Replacements in a minibinder against TsaE

A leucine near the end of the target chain stood out in this site, since the starting binder met it with both a strand and a helix. The target was the tRNA threonylcarbamoyladenosine biosynthesis protein TsaE from Verrucomicrobiota, and the binder was a 74-residue minibinder. Every structure and binding outcome described here was predicted by computation, and none was measured.

Target sequence: MISLGAEVGRLLGLGDVVSLEGPLGAGKTQFSKGLAVGLESHAEVSSPTFALVHEYDGGRVPVAHFDFYRLESADELLTTGYDDNVAEGVTIVEWGNKFPEVLPASALRFVFEVVDPSTRVVRLVS

Starting binder: QRERELEFEIREGRDENGIPTLTITVTEDGRRLVATFPENDPAGHRFMFLILYRFIAEHRLRLERERERERERQ

Here is the predicted structure of the unmutated complex.
């Protein structure tokens, strides 16, 4: 998943949003590590499930990494600076399908799947 | 109405000897291409990049066309 994320990250720029959708252990955090590599960030990437957001600096653009899993409503994002982060850099959203209304139409959606303990699948959704 | 079907799937797995592999499946207008590479094969990574580039470019182009159509209605 890191290699795939790095290839995608090389194609991202200001204002891009990436939605990562799928179960725990499907490779979303490894893919996020790859995205940061492709964006040339040296930050340590980890899932922000409990923190809601992690910010990664030092690359081509600022990176904000959100996880919507624990949110109860989209309104909770109004106080997080989500809109500002989307405008100011690249935004990675785990579980973005939970509140699709906050994703821009340009968002790239990746759907992750675990087939078995040694097999992961990622689909790009148009 | 013009509709283009471009679907892209990447499968990370292992071959029968436990060697990590990448299987890339591209479906375009009902035609399916499947290619499997060792994970560390530069040809597989190059192919994956070109397909990702194309998918993302088509996505962005579709949105550009939608914005242009809305302007023409004014």
């Amino acid at each position: 998943m890191i290699s795939l994320g790095a290839e995608v990250g090389r194609l991202l720029g200001l204002g891009d949003v990436v939605s990562l959708e799928g179960p725990l252990g499907a490779g979303k955090t490894q893919f996020s590590k790859g995205l940061a590599v492709g964006l040339e960030s040296h930050a340590e990437v980890s899932s922000p499930t409990f923190a809601l957001v992690h910010e990664y600096d030092g690359g081509r653009v600022p990176v904000a990494h959100f996880d919507f899993y624990r949110l109860e409503s989209a309104d909770e994002l109004l106080t997080t600076g989500y809109d500002d982060n989307v405008a100011e850099g690249v935004t990675i959203v785990e579980w973005g399908n939970k509140f699709p209304e906050v994703l821009p139409a340009s968002a790239l959606r990746f759907v992750f799947e675990v087939v078995d303990p040694s097999t992961r699948v990622v689909r790009l959704v148009s | 109405q013009r509709e283009r079907e471009l679907e892209f799937e990447i499968r990370e797995g292992r071959d029968e000897n436990g060697i990590p592999t990448l299987t890339i499946t591209v479906t375009e207008d009902g035609r399916r291409l499947v290619a499997t590479f060792p994970e560390n094969d530069p040809a597989g990574h190059r192919f994956m990049f070109l397909i990702l580039y194309r998918f993302i470019a088509e996505h962005r182009l579709r949105l550009e066309r939608e914005r242009e159509r809305e302007r023409e209605r004014q």

That leucine was target L124. The binder's first strand paired with the target's last, with binder F8, I10 and E12 making backbone hydrogen bonds to target L124, V122 and R120, respectively. The binder's first helix lay across target L4, E7, V8 and L11 and continued past L108 and L124. Each design was built from the incumbent, the best binder up to that point, and compared with it.

Design 1. Our model estimated that F49R, L52Y, R60Q and R62F together diminished binding. The variant could not be placed reliably, so only the old contacts offered clues. Binder F49 had covered target E7 and L11, L52 had sat among target L4, E7, V8 and L124, R60 had formed a salt bridge with target D16, and R62 had grazed target S126. Crowding at position 52 or loss of the charge pair could have contributed.

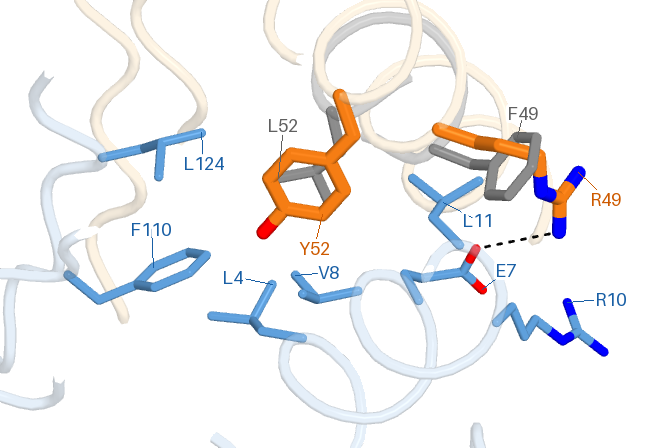
L52Y and F49R, with old side chains in gray, new ones in orange and target residues including L4, E7, V8, L11 and L124 in blue. Here and below, any dashes link polar atoms that lie close in one sampled model; only those that persist from model to model count as bonds in the text.

Design 2. The L63P variant was predicted to be less able to bind the target. Binder L63 had rested against the target loop at A105 and S106, and no dependable complex emerged with proline. Proline lacks the backbone hydrogen that a helix needs, so it may have distorted this stretch.

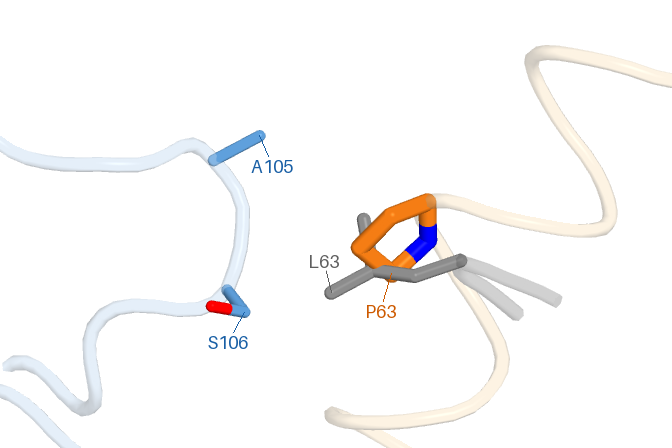
L63P beside target A105 and S106.

Design 3. The R11I form gripped the target about as tightly in the model, and was not kept. On the binder's strand, R11 had lain against target T119 and V121, whereas isoleucine met only V121. A branched, strand-friendly side chain perhaps made up for the shorter reach.

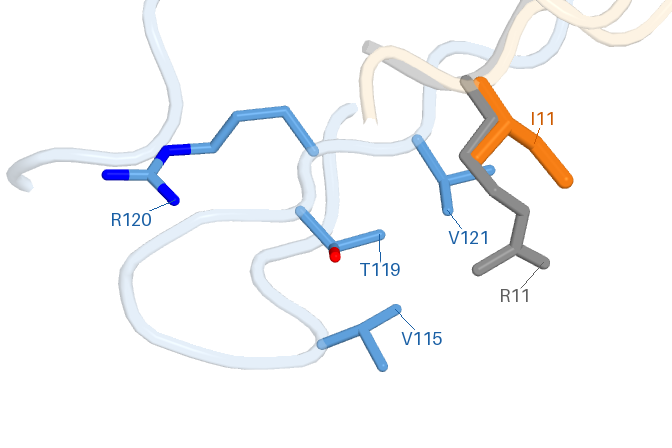
R11I with target V115, T119, R120 and V121.

Design 4. Incorporating I10V and R60G reduced predicted affinity and left the binder's placement uncertain. Binder I10 had touched target L4, while R60 had bonded to the backbone of target L11 and paired with D16. Valine offers less nonpolar surface, and glycine both removes the charge and loosens a helix, so either could have been responsible.

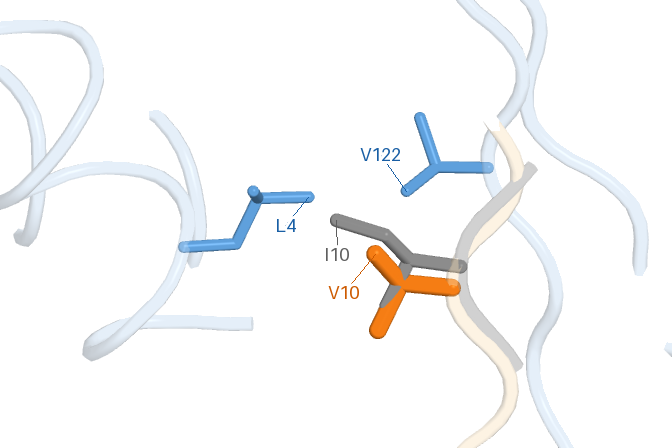
I10V with target L4 and V122.

Design 5. I called F49Y, L52F, Y53W and F55V, taken together, a predicted loser for binding. These helix positions had covered a largely nonpolar target surface that included L4, V8, L11, L124 and V125. Enlarging three side chains while shrinking the fourth may have spoiled the fit, though there was no trustworthy complex to show how.

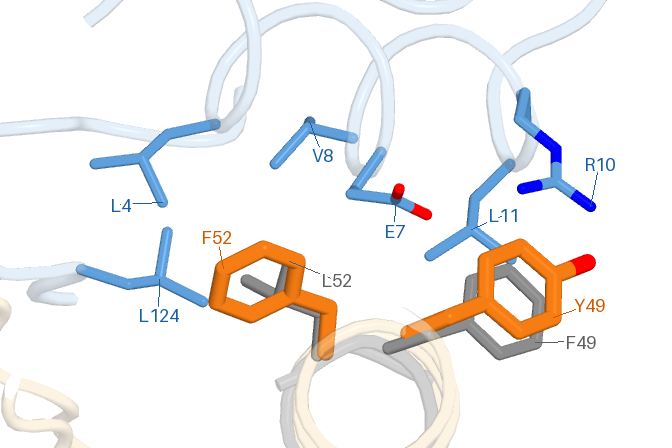
L52F and F49Y among target L4, E7, V8, R10, L11 and L124.

Design 6. By our model's estimate, F49L left binding essentially unchanged, so the incumbent stayed. Leucine kept the contact with target E7 but lost the one with L11, while binder H45 gained contact and a hydrogen bond with target E7. The gain and loss may have cancelled.

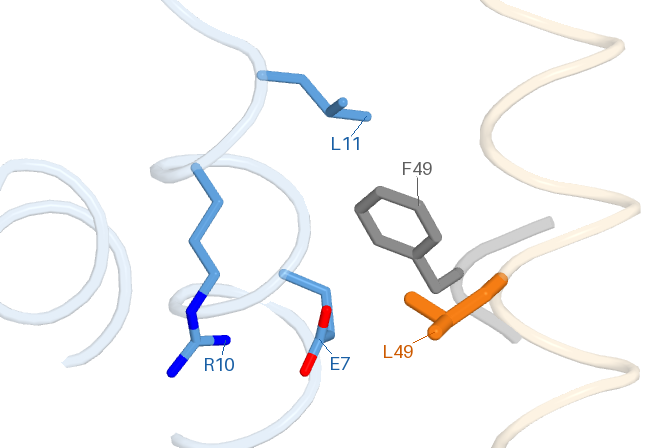
F49L facing target E7, R10 and L11.

Design 7. F8R was expected to leave the binder less able to bind. Binder F8 had both paired with the backbone of target L124 and leaned against that residue, and the variant had no reliable position. A flexible, charged arginine was presumably a poor substitute for a ring beside a leucine.

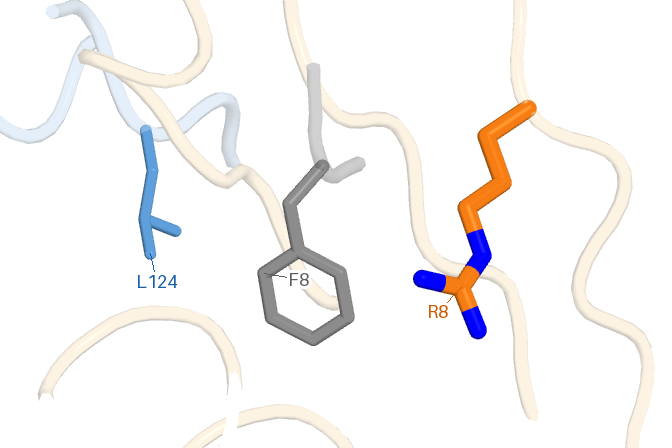
F8R near target L124, with the variant laid onto the earlier design's pose.

Design 8. The form carrying M48W, L52Y, I56W and L63Y was modelled as gripping less tightly, and its docking was unresolved. Binder M48 and L52 had met the target helix around L4 and E7, I56 had touched target L11 and L108, and L63 had met target A105 and S106. All became large aromatics, which probably overfilled the space.

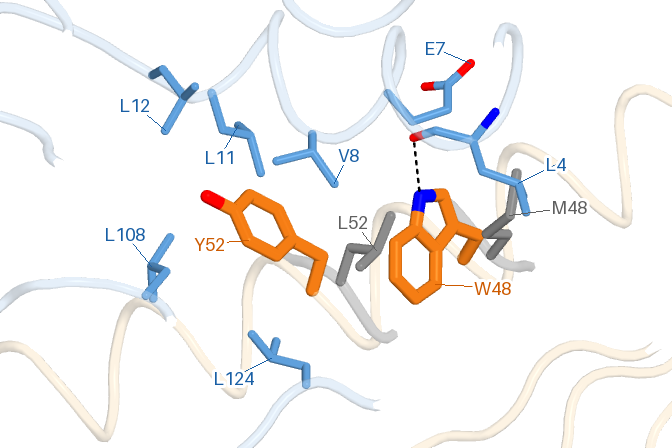
L52Y and M48W with target residues including L4, E7, V8, L11 and L124.

Design 9. Incorporating F55Y lowered the computed affinity. Binder F55 had lain against target L124, V125 and S126. Tyrosine adds only a hydroxyl, which may have lacked room or a hydrogen-bond partner, but the predicted complex was too uncertain to tell.

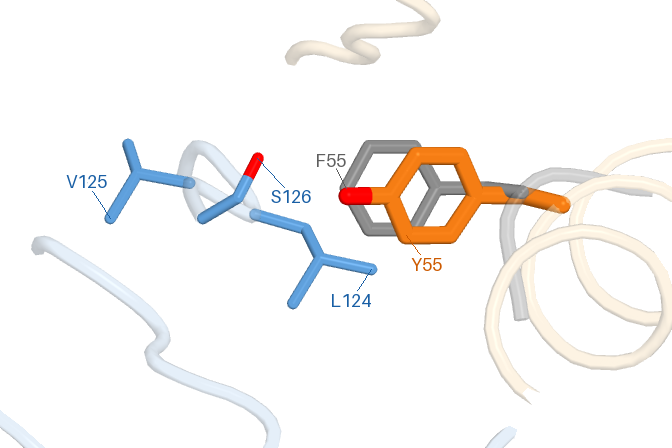
F55Y beside target L124, V125 and S126.

Design 10. On the prediction, I counted I56L a loser for binding. Binder I56 had fitted against target L11 and L108, and the leucine variant found no convincing placement. Since the two side chains are equal in size and both nonpolar, the position of the branch seemed to matter.

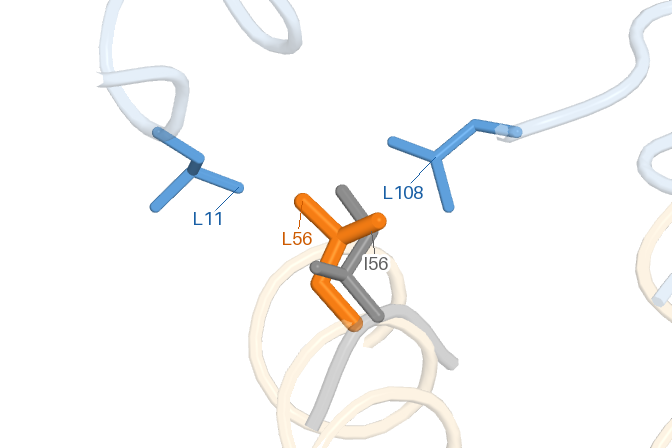
I56L with target L11 and L108.

Design 11. Our model estimated that E12R greatly boosted binding, and this design became the incumbent. Binder E12 had touched and hydrogen-bonded to target M1 and paired with the backbone of target R120. R12 paired with target S118 instead, shifting the strand register, the alignment of partners between strands, by two residues. Binder F8 left target L124, and binder E9 left target R123. In exchange, binder E3 reached target V125, R4 paired with the backbone of target S126, and E5 formed a salt bridge with target R123. The gain probably came from this longer pairing, although the contacts did not explain why arginine favored it.

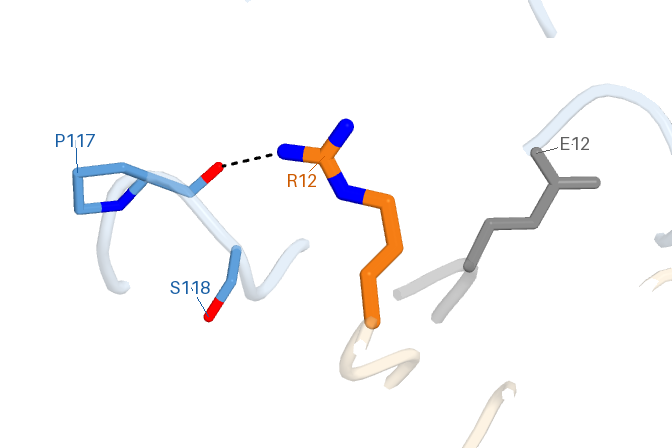
E12R near target P117 and S118, with the old binder laid onto the new pose.

Design 12. The E3I variant was predicted to be about as able to bind, and was not carried forward. Binder E3, in a loop, had rested on target V125, while isoleucine only skimmed V125 and S126. This peripheral side chain appeared to matter little.

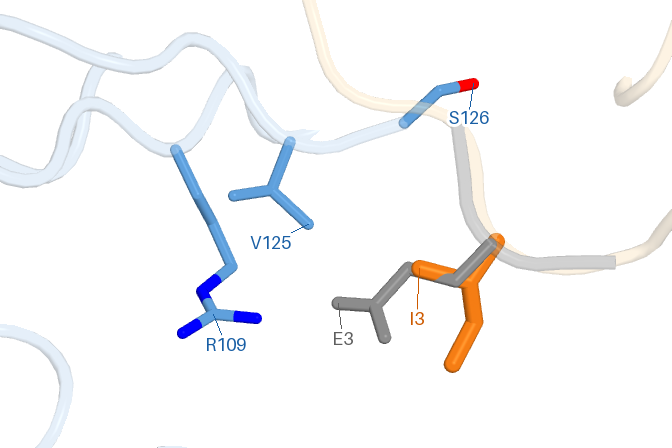
E3I with target R109, V125 and S126.

Design 13. The form with E9I, I10L, V26T and F49Y gripped more tightly in the model and became the incumbent. Binder I9 kept target V121 but lost T119. L10 retained target M1, L4 and the backbone bond to R120, Y49 retained target E7, R10 and L11, and position 26 still made no consistent contact. Isoleucine plausibly suited a neighboring valine better than glutamate had, and tyrosine may have suited its partly charged surroundings, but no single replacement could be credited.

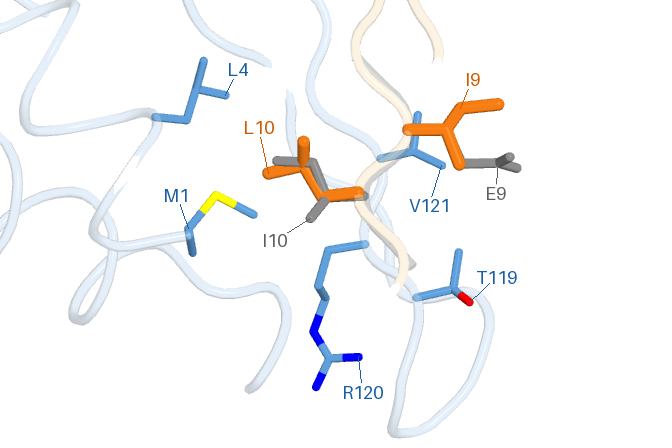
I10L and E9I with target M1, L4, T119, R120 and V121.

Design 14. Incorporating R11T and R12Y sharply reduced predicted affinity. Binder T11 settled on target V121, where R11 had only brushed S118 and T119. Y12 gave up target S118 for M1 and R120, and binder F8 returned to target L124. The backbone bonds from binder R4 and L6 disappeared, along with the salt bridge from E5. The strand had slipped back to its starting register, which likely explained the loss.

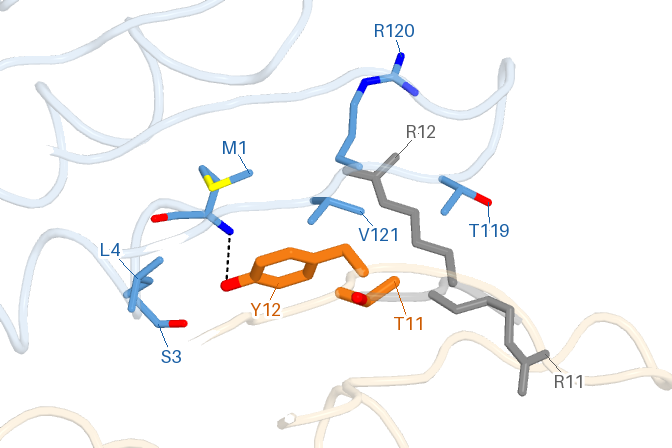
R12Y and R11T near target M1, L4, R120 and V121, with the old binder laid onto the new pose.

Design 15. I rated E5D with Y53P a heavy loser for predicted binding. The shorter binder D5 kept target V125 and bonded to the backbone of S126, but lost the salt bridge to target R123, which now had the like charge of binder R2 nearby. Binder R4 lost its backbone bond, and L10 and H45 lost target L4 and E7, respectively. P53 still touched target L11, though a mid-helix proline may have disturbed the fold. The two effects could not be separated.

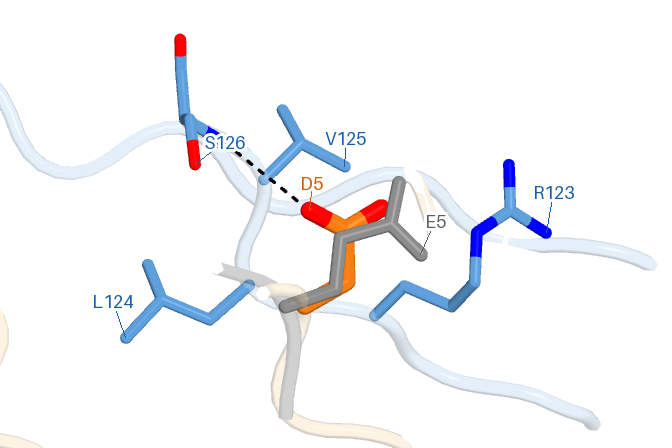
E5D beside target R123, L124, V125 and S126.

Design 16. Our model estimated that E5I with L63V improved binding, and both entered the incumbent. Binder I5 lay against target R123, giving up the salt bridge and the V125 contact of E5, and binder E7 took over the charge pairing. V63 kept target A105 and S106, while binder H59 regained a hydrogen bond to the backbone of target A107. Giving the target arginine both a nonpolar neighbor and an acidic partner may have helped, though neither replacement was tested alone.

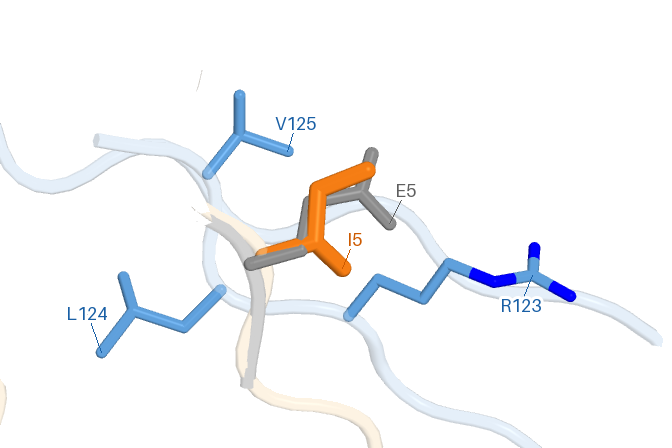
E5I beside target R123, L124 and V125.

Design 17. The variant with F8Q, R11M, M48L and V63F was predicted to be far less able to bind, and could not be positioned with certainty. In the shifted register, binder F8 had met target L4 and paired with V122. M48 had covered target S3, L4 and E7, V63 had met target A105 and S106, and R11 had made only glancing contact. Poorer cover of target L4 or extra bulk at the loop were possible causes.

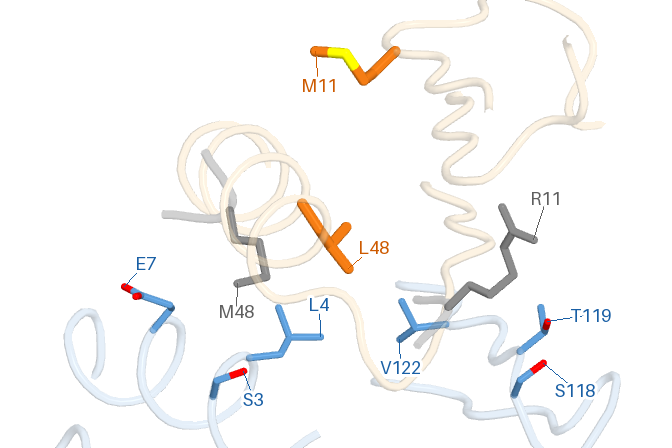
M48L and R11M with target S3, L4, E7, S118, T119 and V122.

Design 18. The F8L and L10K form held the target far less tightly in the prediction, with no credible bound arrangement. Both binder positions had touched target L4, and L10 had also touched M1. Placing a charged lysine on this nonpolar patch while removing the nearby ring probably undermined it.

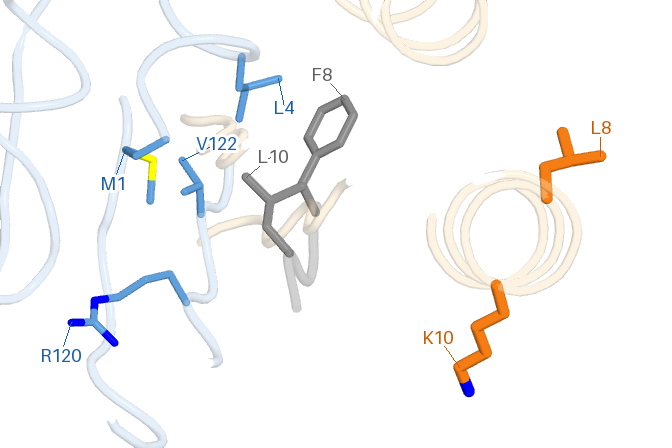
L10K and F8L with target M1, L4, R120 and V122, the variant laid onto the earlier design's pose.

Design 19. Incorporating F8R, I9V, R12L and H45D greatly reduced computed affinity. The starting register returned: binder R8, L10 and L12 paired with target L124, V122 and R120, V9 moved to target R123, and binder E3, R4 and I5 lost their contacts. Binder H45 had touched target S3 and hydrogen-bonded to target E7, whereas D45 made no lasting contact, perhaps through charge repulsion. As in design 14, removal of R12 accompanied the slip, though again amid other replacements.

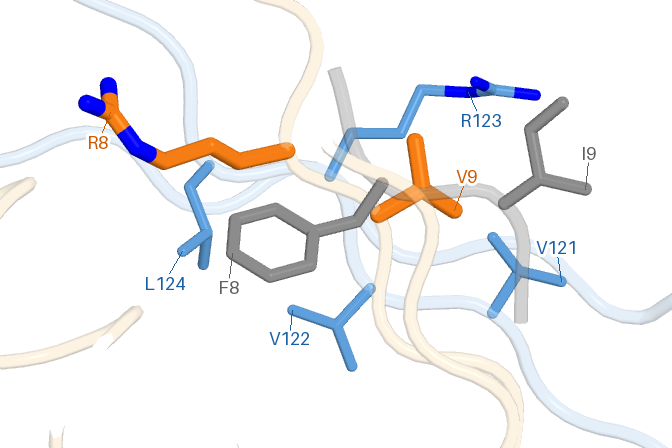
F8R and I9V along target V121 to L124, with the old binder laid onto the new pose.

Design 16 was the best overall, with far better predicted binding than the start. It carried E5I, E9I, I10L, E12R, V26T, F49Y and L63V.

Final binder: QRERILEFILRRGRDENGIPTLTITTTEDGRRLVATFPENDPAGHRFMYLILYRFIAEHRLRVERERERERERQ

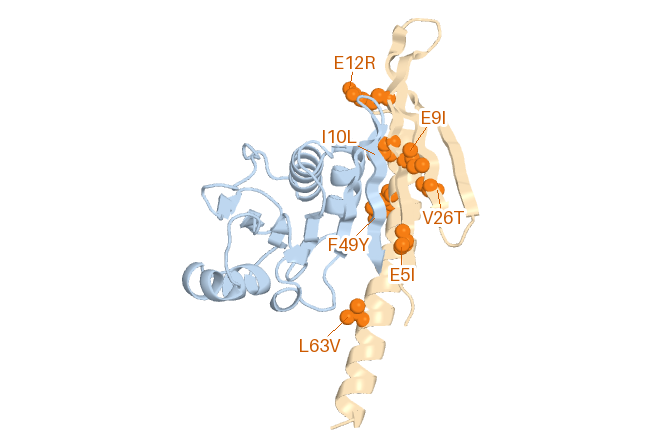
The whole final complex, with the target pale blue, the binder pale orange and side chains that differ from the start as orange spheres.

Above all, the predictions favored a long strand pairing, with binder R4, L6, F8, L10 and R12 bonded to the backbones of target S126, L124, V122, R120 and S118. Of the residues tried at binder position 12, only arginine accompanied this register. The preferred strand had nonpolar F8 and L10 over target L4, isoleucines at 5 and 9, and an acid at 7 for target R123. Positions 3 and 11 each tolerated isoleucine, the latter tested in the starting register.

On the binder helix, the predictions favored retaining nonpolar M48, L52, F55 and I56, with the last two sensitive even to conservative replacements. Position 49 was more permissive, and leucine or valine served at 63. Polar residues bordered this surface, with binder H45 bonding to target E7, H59 to the target backbone at S106 and A107, and R60 to target D16. Designs with helix prolines, several enlarged aromatics at once, polar or charged residues at 8 or 10, or no arginine at 60 were all predicted to bind worse, although many of those replacements were tested only in combination.